# Nanobody variants against 3-hydroxyacyl-CoA dehydrogenase

The target is 3-hydroxyacyl-CoA dehydrogenase from Kocuria.

Target sequence: MPITSHRPPTPRTGDRTAAPGTARPYVWRQQQRTAPRPSAPGTERERATALIRAVAVAAVEVLAGARPARQLARWAEPEIVDRLHRRAVLLQRRRALEPAEAPVHRVHQHSEVRSQRVCAVDAGIYEAALVICDDARSRAVVVRAERQEKAWRITVLEVG

Starting nanobody, numbered sequentially: QWQLVESGGGLVQAGGSLRLSCTASGRNLGDYAVGWYRQTAGNEREWVAYILRLGATIYADSVKGRFTISRDNAKNTVYLQMNSLKPEDTAVYYCAAIPSERRRSGYSDLNPSWGQGTPVTVSS

This is the structural model for those sequences.
């Protein structure tokens, strides 16, 4: 069974020491897992869509154990980050209970947006549904992004 | 506090159809994205379909082409039309409203209480 393309240490920073948001991140499975950054290319819709896509992929990666939830803190409300972290911990515990050969233990490299539906609900408010896929499964993500002054904030993030 | 009420489940033979309903009172369901989920004993609740406030939809691979989510805002109801049912569709089906805005003290307007759901049994 190949462990394709990564050897991240399991994050131990928060798991030994502190509550979510205070743990030091370790290098994860992928060195290119940078947090989304705001930019201003194109229309407002295009900017919102770019953030929504990046955050949705990152959220799925958090649940897969490939990214610390705190990387979303610059865009998402603390309660969203905390809830995502707690769910990721539960999922990791469930994976640890599976037999070693179970498919759930396979480490997945890259999640990608397979499809998306992005809707402008009001000026500066976008709601989206996305399907995010990797080698093993697909997951739905519902996101709400709101423009606040000169920055975007994620106010709803639900991973199916 | 409000809840969504699921209905329309039942026993059906494989290849059959059912239409589930998700109805709210006291709140306008048209202000929310709505999801259908299903669960079998001992397993995590699984998303089935979402419909956004403006009508866009997405589906789980296992149901795409067989299930259709829709909304009728005049009846304050979201539907799940399930066609070509298979025994593996047997589950308790739930709906949930996804918050349309952030709340400071409550953190979320999403009703975290799942209802009783509506059971669907598909016999072979």
């Amino acid at each position: 069974m190949p462990i394709t393309s990564h050897r991240p240490p399991t994050p131990r920073t928060g798991d030994r020491t502190a509550a979510p948001g205070t743990a030091r991140p370790y290098v994860w499975r992928q060195q290119q897992r940078t947090a989304p950054r705001p930019s201003a290319p194109g229309t407002e819709r295009e900017r919102a869509t770019a953030l929504i896509r990046a955050v949705a992929v990152a959220a799925v990666e958090v649940l897969a154990g490939a990214r610390p939830a705190r990387q979303l803190a610059r865009w998402a409300e603390p309660e969203i980050v905390d809830r995502l972290h707690r769910r990721a911990v539960l999922l990791q515990r469930r994976r640890a209970l599976e037999p070693a050969e179970a498919p759930v233990h396979r480490v997945h490299q890259h999640s990608e947006v397979r499809s998306q539906r992005v809707c402008a609900v009001d000026a500066g408010i976008y709601e989206a549904a996305l399907v995010i896929c990797d080698d093993a499964r697909s997951r739905a993500v519902v996101v709400r992004a709101e423009r606040q002054e000169k920055a975007w904030r994620i106010t709803v993030l639900e991973v199916g | 506090q409000w809840q969504l009420v699921e209905s329309g489940g039942g026993l059906v033979q494989a290849g059959g159809s059912l239409r589930l309903s998700c109805t709210a009172s006291g709140r306008n369901l048209g202000d929310y994205a709505v999801g259908w989920y299903r669960q079998t004993a001992g397993n995590e609740r699984e998303w089935v379909a979402y419909i956004l406030r403006l009508g866009a939809t997405i589906y789980a691979d296992s149901v795409k082409g067989r299930f259709t989510i829709s909304r009728d805002n005049a009846k304050n109801t979201v539907y799940l039309q399930m066609n070509s049912l298979k025994p593996e569709d047997t589950a308790v089906y739930y709906c949930a409203a996804i918050p349309s805005e952030r709340r400071r003290s409550g953190y979320s307007d999403l009703n975290p209480s799942w209802g009783q759901g509506t059971p669907v049994t598909v016999s072979s």

All structures and effects on binding described here are computed, and none has been measured experimentally.

## Trial 1: I to W at position 58

Changing I to W at position 58 sharply reduces predicted binding, so the starting design remains the parent. In the binder's CDR2, I58 lies against target A129, V131 and A140, a patch of small hydrophobic strand residues. The variant cannot be placed reliably on the target, which suggests that the indole is too bulky here.

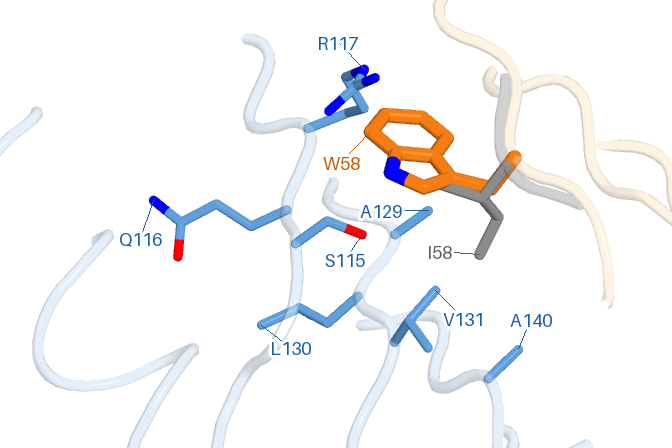
I to W at position 58, overlaid on the parent's pose near target A129, V131 and A140, with the old side chain gray, the new one orange and target residues blue. The close-ups each come from a single predicted structure, whose polar contacts are dashed; some don't hold up in repeat predictions, and the text doesn't count them.

## Trial 2: Y to F at position 50, R to Q at 102

With Y to F at position 50 and R to Q at position 102, computed binding goes down steeply. Binder Y50 touches target A140 and V142, whereas F50 retains only V142. In CDR3, R102 forms a salt bridge with target E77, while neutral Q102 has no stable partner. Either loss could be responsible, and neither mutation is kept.

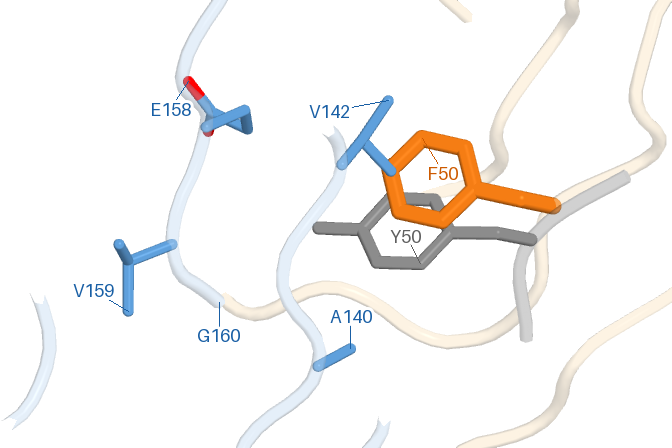
Y to F at position 50, with target A140 and V142.

## Trial 3: A to M at position 33, Y to N at 107

The variant with A to M at position 33 and Y to N at position 107 is predicted to bind more tightly and becomes the parent. In CDR1, A33 makes no lasting contact, but the longer M33 reaches target E127 and V142. N107 only grazes target E79, against which Y107 rested. Elsewhere, binder N111 gains a hydrogen bond to target R83 and binder P112 meets target E158, while binder I58 leaves target A140. Methionine's reach is a plausible cause, although it is not tested alone.

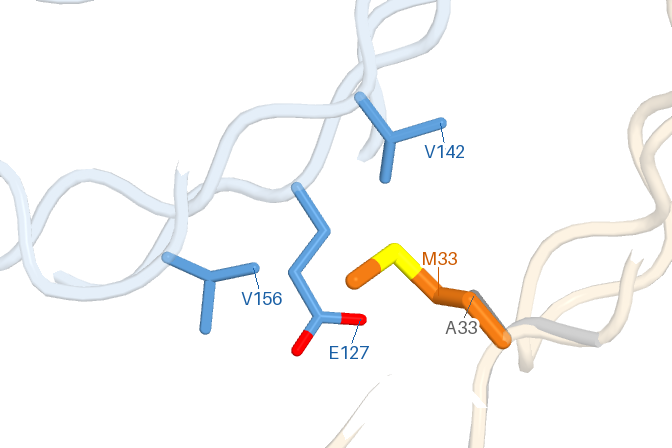
A to M at position 33, with target E127, V142 and V156.

## Trial 4: L to I at position 54, R to Y at 102

Together, L to I at position 54 and R to Y at position 102 are predicted to diminish binding, and the parent stays. Both isomers at binder position 54 contact target C119 and V121. Binder R102 only brushes target R144 in this parent, whereas Y102 lies against target E77. These contacts do not explain the decline, though removing a positive charge near E77 may contribute.

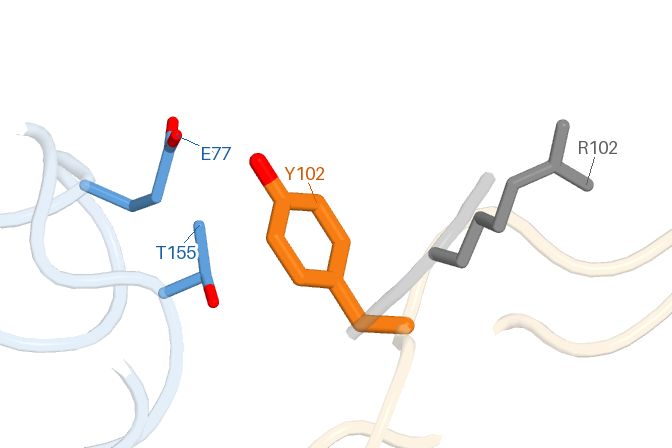
R to Y at position 102, with the parent overlaid on the variant's pose near target E77 and T155.

## Trial 5: N to Y at position 107

Predicted binding is essentially unchanged by N to Y at position 107, and the parent keeps N107. The binder's marginal contact with target E79 disappears, while its R102 comes to rest on target T155. Position 107 appears to matter little, which points toward M33 as the source of the gain in trial 3.

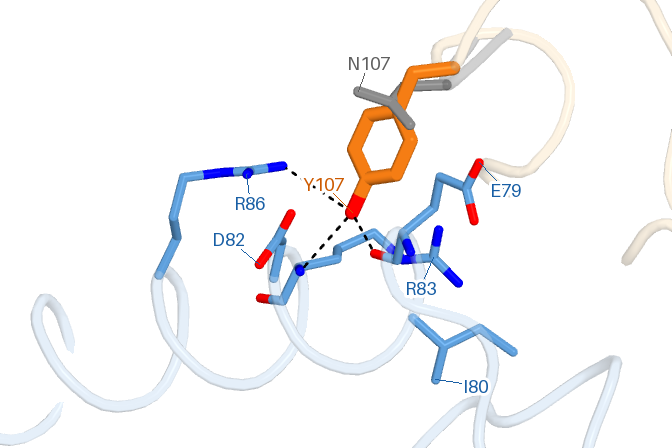
N to Y at position 107, with target E79, I80 and R83.

## Trial 6: L to E at position 52, N to D at 111

Combining L to E at position 52 with N to D at position 111 is predicted to destabilize the complex severely, and both are dropped. In the parent, binder L52 covers target A128 and A129, and binder N111 hydrogen-bonds to target R83. No dependable pose emerges for the variant. Burying a carboxylate against two alanines is probably costly, but the two mutations cannot be separated.

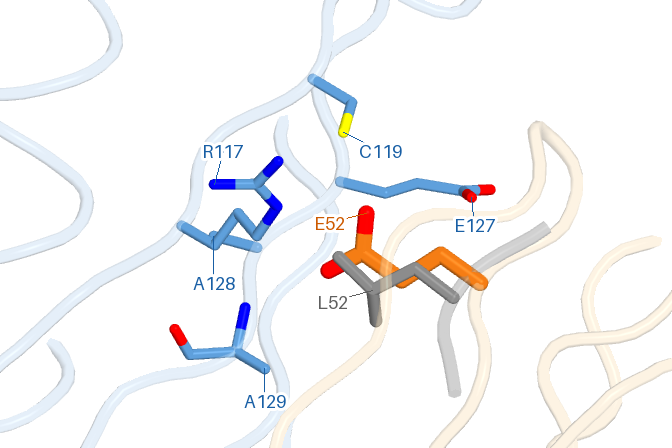
L to E at position 52, with target E127, A128 and A129.

## Trial 7: M to Y at position 33, I to M at 98, S to D at 100, L to Y at 110

Computed binding falls far below the parent's with M to Y at position 33, I to M at 98, S to D at 100 and L to Y at 110, so none is retained. Y33 keeps target E127 and V142 and adds a hydrogen bond to E127. Residue 98 moves from target V142 to E158, and D100 loses serine's faint contact with target R144. Y110 adds target E77 and I80 to the existing contacts with E79 and R83, but binder N111 loses its hydrogen bond to R83. The added contacts give no hint of the loss; an aspartate in the vicinity of target E158 may be one liability.

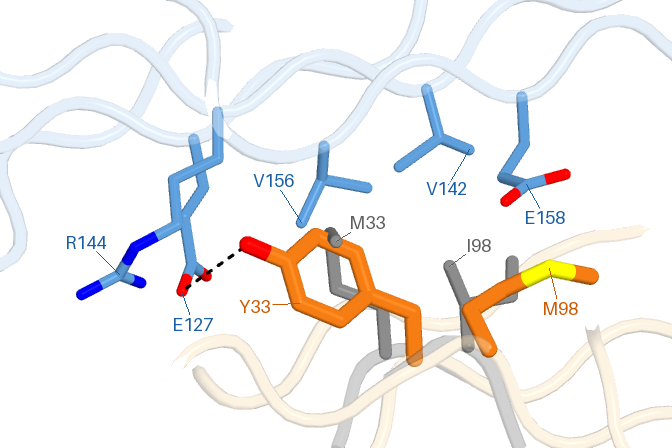
M to Y at position 33 and I to M at position 98, with target E127, V142 and E158.

## Trial 8: L to D at position 52, N to Y at 107

The variant carrying L to D at position 52 and N to Y at position 107 is predicted to bind far more weakly and is set aside. Its pose is too uncertain to assign contacts. Because Y107 alone is neutral in this parent, the likely cause is D52, which replaces leucine's nonpolar contact with target A128 and A129 with a charge.

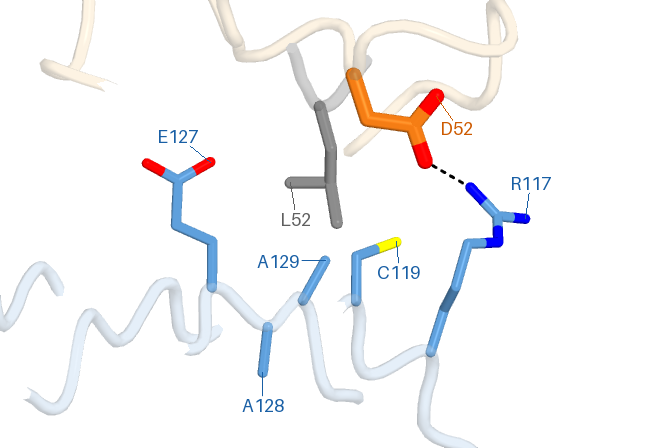
L to D at position 52, with target E127, A128 and A129.

## Trial 9: P to R at position 112

Changing P to R at position 112 is predicted to boost binding, and this variant becomes the parent. Proline in CDR3 simply rests against target E158, whereas arginine forms a salt bridge with it. Binder Y37 gains a hydrogen bond to the same glutamate, binder I98 also reaches it, and binder R53 meets target E127. These gains apparently outweigh the loss of contacts from binder W47 to target V131 and from binder N111 to target R83.

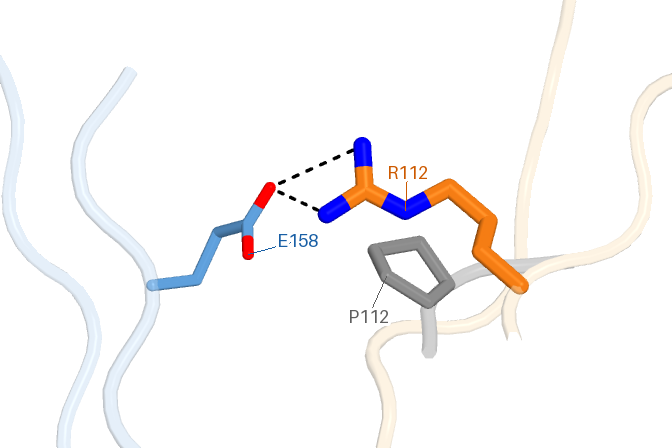
P to R at position 112, with target E158.

## Trial 10: S to R at position 100, R to K at 112

With S to R at position 100 and R to K at position 112, computed binding stays about level, and the parent is retained. K112 preserves the salt bridge to target E158. S100 only skims target R144, T155 and V156, while R100 presses against R144 and V156. Repulsion between the two arginines may cancel the benefit of closer packing.

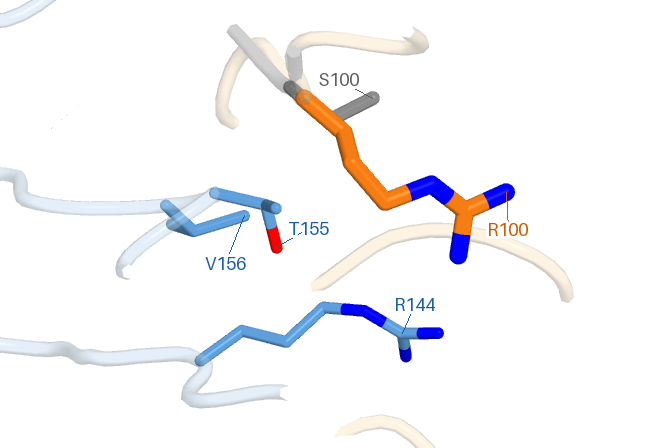
S to R at position 100, with target R144, T155 and V156.

## Trial 11: I to V at position 98, S to M at 100, N to Y at 107, R to P at 112

Predicted binding is improved by I to V at position 98, S to M at 100, N to Y at 107 and R to P at 112, and all four pass into the parent. M100 settles against target V156 without bringing a charge near R144. V98 keeps target E158 but loses V142, and neither residue at binder position 107 has a stable partner. P112 trades the salt bridge for simple contact with E158. Binder Y37 exchanges its hydrogen bond to E158 for contact with target G160, binder M33 leaves V156, and binder L110 gains target I80 and R83. Better nonpolar packing may outweigh the polar losses, but no single mutation can be credited.

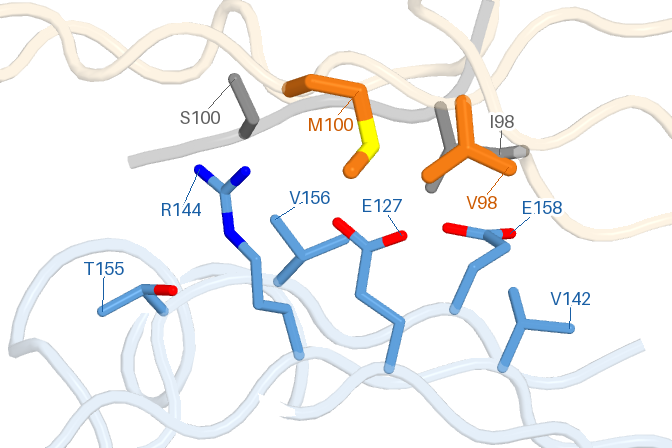
I to V at position 98 and S to M at position 100, with target V142, V156 and E158.

## Trial 12: L to D at position 52

On its own, L to D at position 52 greatly reduces predicted binding and is not kept. L52 contacts target A128, A129 and V142, whereas D52 holds none of them. The binder shifts, with its M33, L54 and I58 leaving target E127, V121 and A140, respectively, and a few new contacts do not compensate. With trials 6 and 8, this suggests that the patch needs a hydrophobic partner.

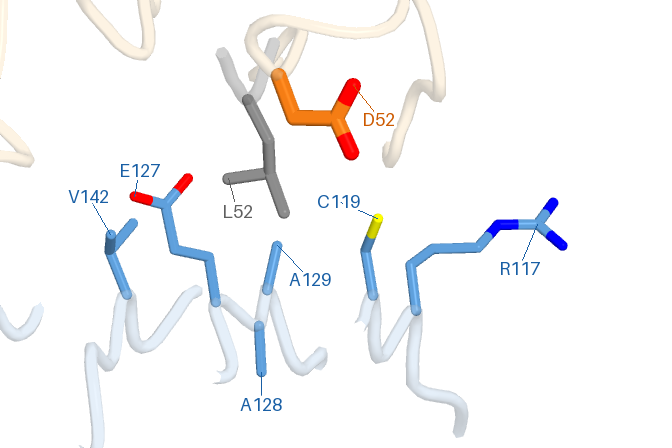
L to D at position 52, with target A128, A129 and V142.

## Trial 13: I to D at position 58

Computed binding goes down sharply with I to D at position 58, and the parent stands. Aspartate abandons target A129, V131 and A140 for a hydrogen bond to S115 and a salt bridge with R117. In the binder framework, W47 loses target R139 and G160, and E44 switches its salt bridge from target R94 to R137. The new polar contacts seem a poor substitute for isoleucine's hydrophobic fit.

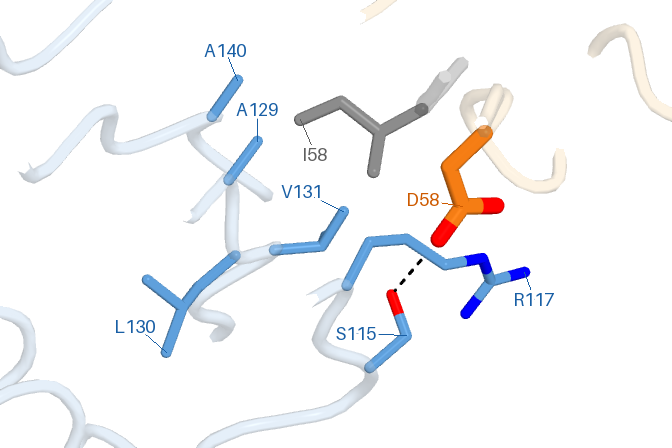
I to D at position 58, with target S115, R117, A129 and V131.

## Trial 14: L to Y at position 54, G to H at 106

The pair L to Y at position 54 and G to H at position 106 is predicted to destabilize the complex and is dropped. Y54 adds target C119 to leucine's contact with V121, while H106 loses glycine's slight contact with target E79. Binder T57 and M100 gain contacts, but binder I58 leaves target A140. That loss, or reduced CDR3 flexibility without glycine, may matter, though the cause is unresolved.

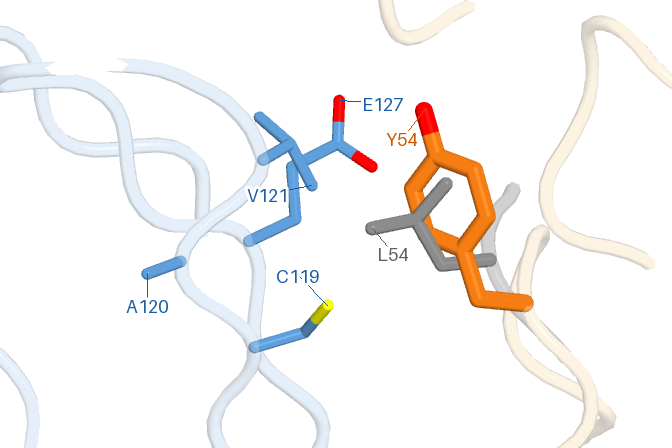
L to Y at position 54, with target C119 and V121.

## Trial 15: T to W at position 57

Changing T to W at position 57 leaves predicted binding about the same, so threonine stays. T57 scarcely reaches target R117, whereas W57 lies against it and forms a backbone hydrogen bond. The large ring seems to be accommodated, but the extra contact brings no evident benefit.

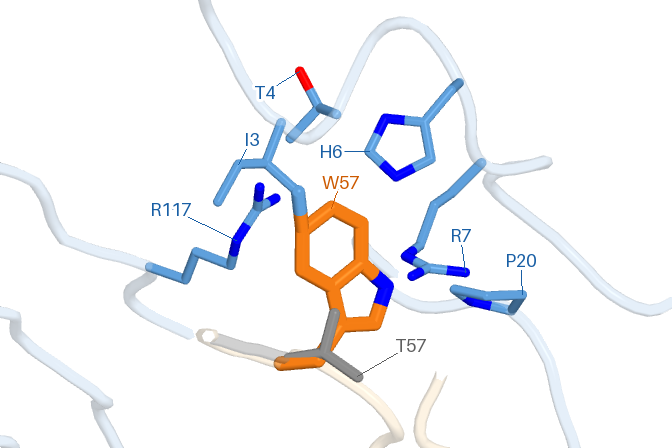
T to W at position 57, with the parent overlaid on the variant's pose near target H6, R7 and R117.

## Trial 16: L to A at position 54, L to Q at 110, N to Y at 111, P to T at 112

With L to A at position 54, L to Q at 110, N to Y at 111 and P to T at 112, the nanobody is predicted to bind much more weakly, and the parent is kept. Binder residues 110 to 112 all disengage, giving up packing against target E79, I80, R83 and E158 and the hydrogen bond to R83. A54 touches target C119 instead of V121. The pose shifts, and binder E44 loses its salt bridge with target R94. The CDR3 segment probably acts as an anchor, although no mutation is isolated.

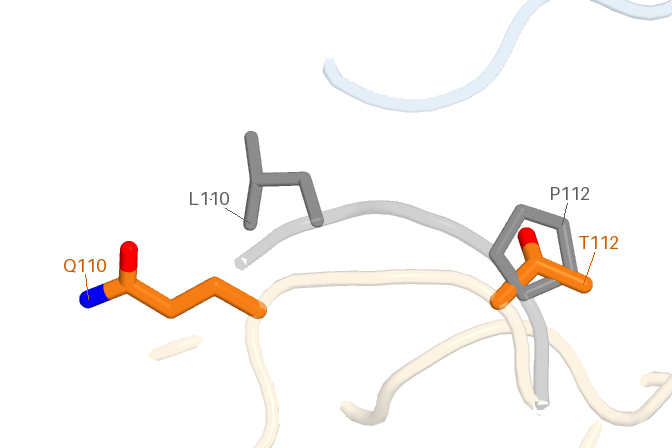
L to Q at position 110 and P to T at position 112, with the parent overlaid on the variant's pose and no target residue close enough to draw.

## Final design and target preferences

The best design comes from trial 11 and is predicted to bind far more tightly than the start. Its net mutations are A to M at position 33, I to V at position 98 and S to M at position 100.

Final sequence: QWQLVESGGGLVQAGGSLRLSCTASGRNLGDYMVGWYRQTAGNEREWVAYILRLGATIYADSVKGRFTISRDNAKNTVYLQMNSLKPEDTAVYYCAAVPMERRRSGYSDLNPSWGQGTPVTVSS

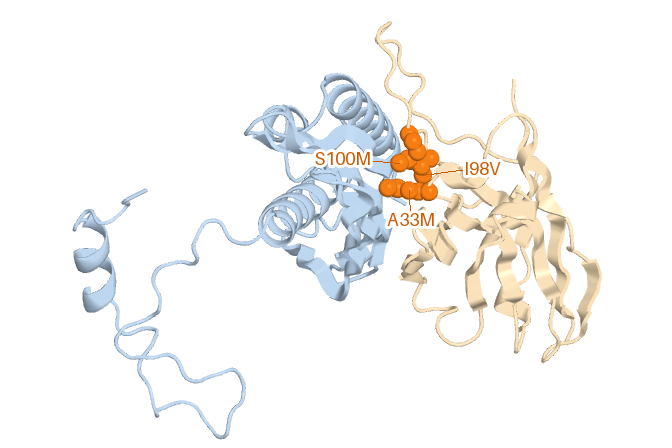
The final complex, with the target pale blue, the binder pale orange and side chains that differ from the start as orange spheres.

The predictions favor hydrophobic coverage of the target's strand residues A128, A129, V131, A140 and V142, supplied by aromatic W47 and Y50 and aliphatic L52 and I58 on the binder. Long nonpolar side chains at binder positions 33 and 100 appear to extend this coverage to target E127 and V156.

Around this core, the favored binder sets L110 and the hydrogen-bonding N111 against the target helix bearing R83. Its V98 and P112 meet target E158, although a positive residue also suits position 112. Binder E44, R53, D61 and R102 pair with the opposite charges of target R94, E127, R114 and E77, respectively. Binder positions 57 and 107 tolerate the substitutions tried.

The predictions argue against acidic residues at binder positions 52 and 58 and against tryptophan at 58. Less conclusively, they disfavor replacing R102 or rewriting positions 110 to 112 together. Added contacts alone do not ensure better predicted binding, especially when they disturb the hydrophobic core.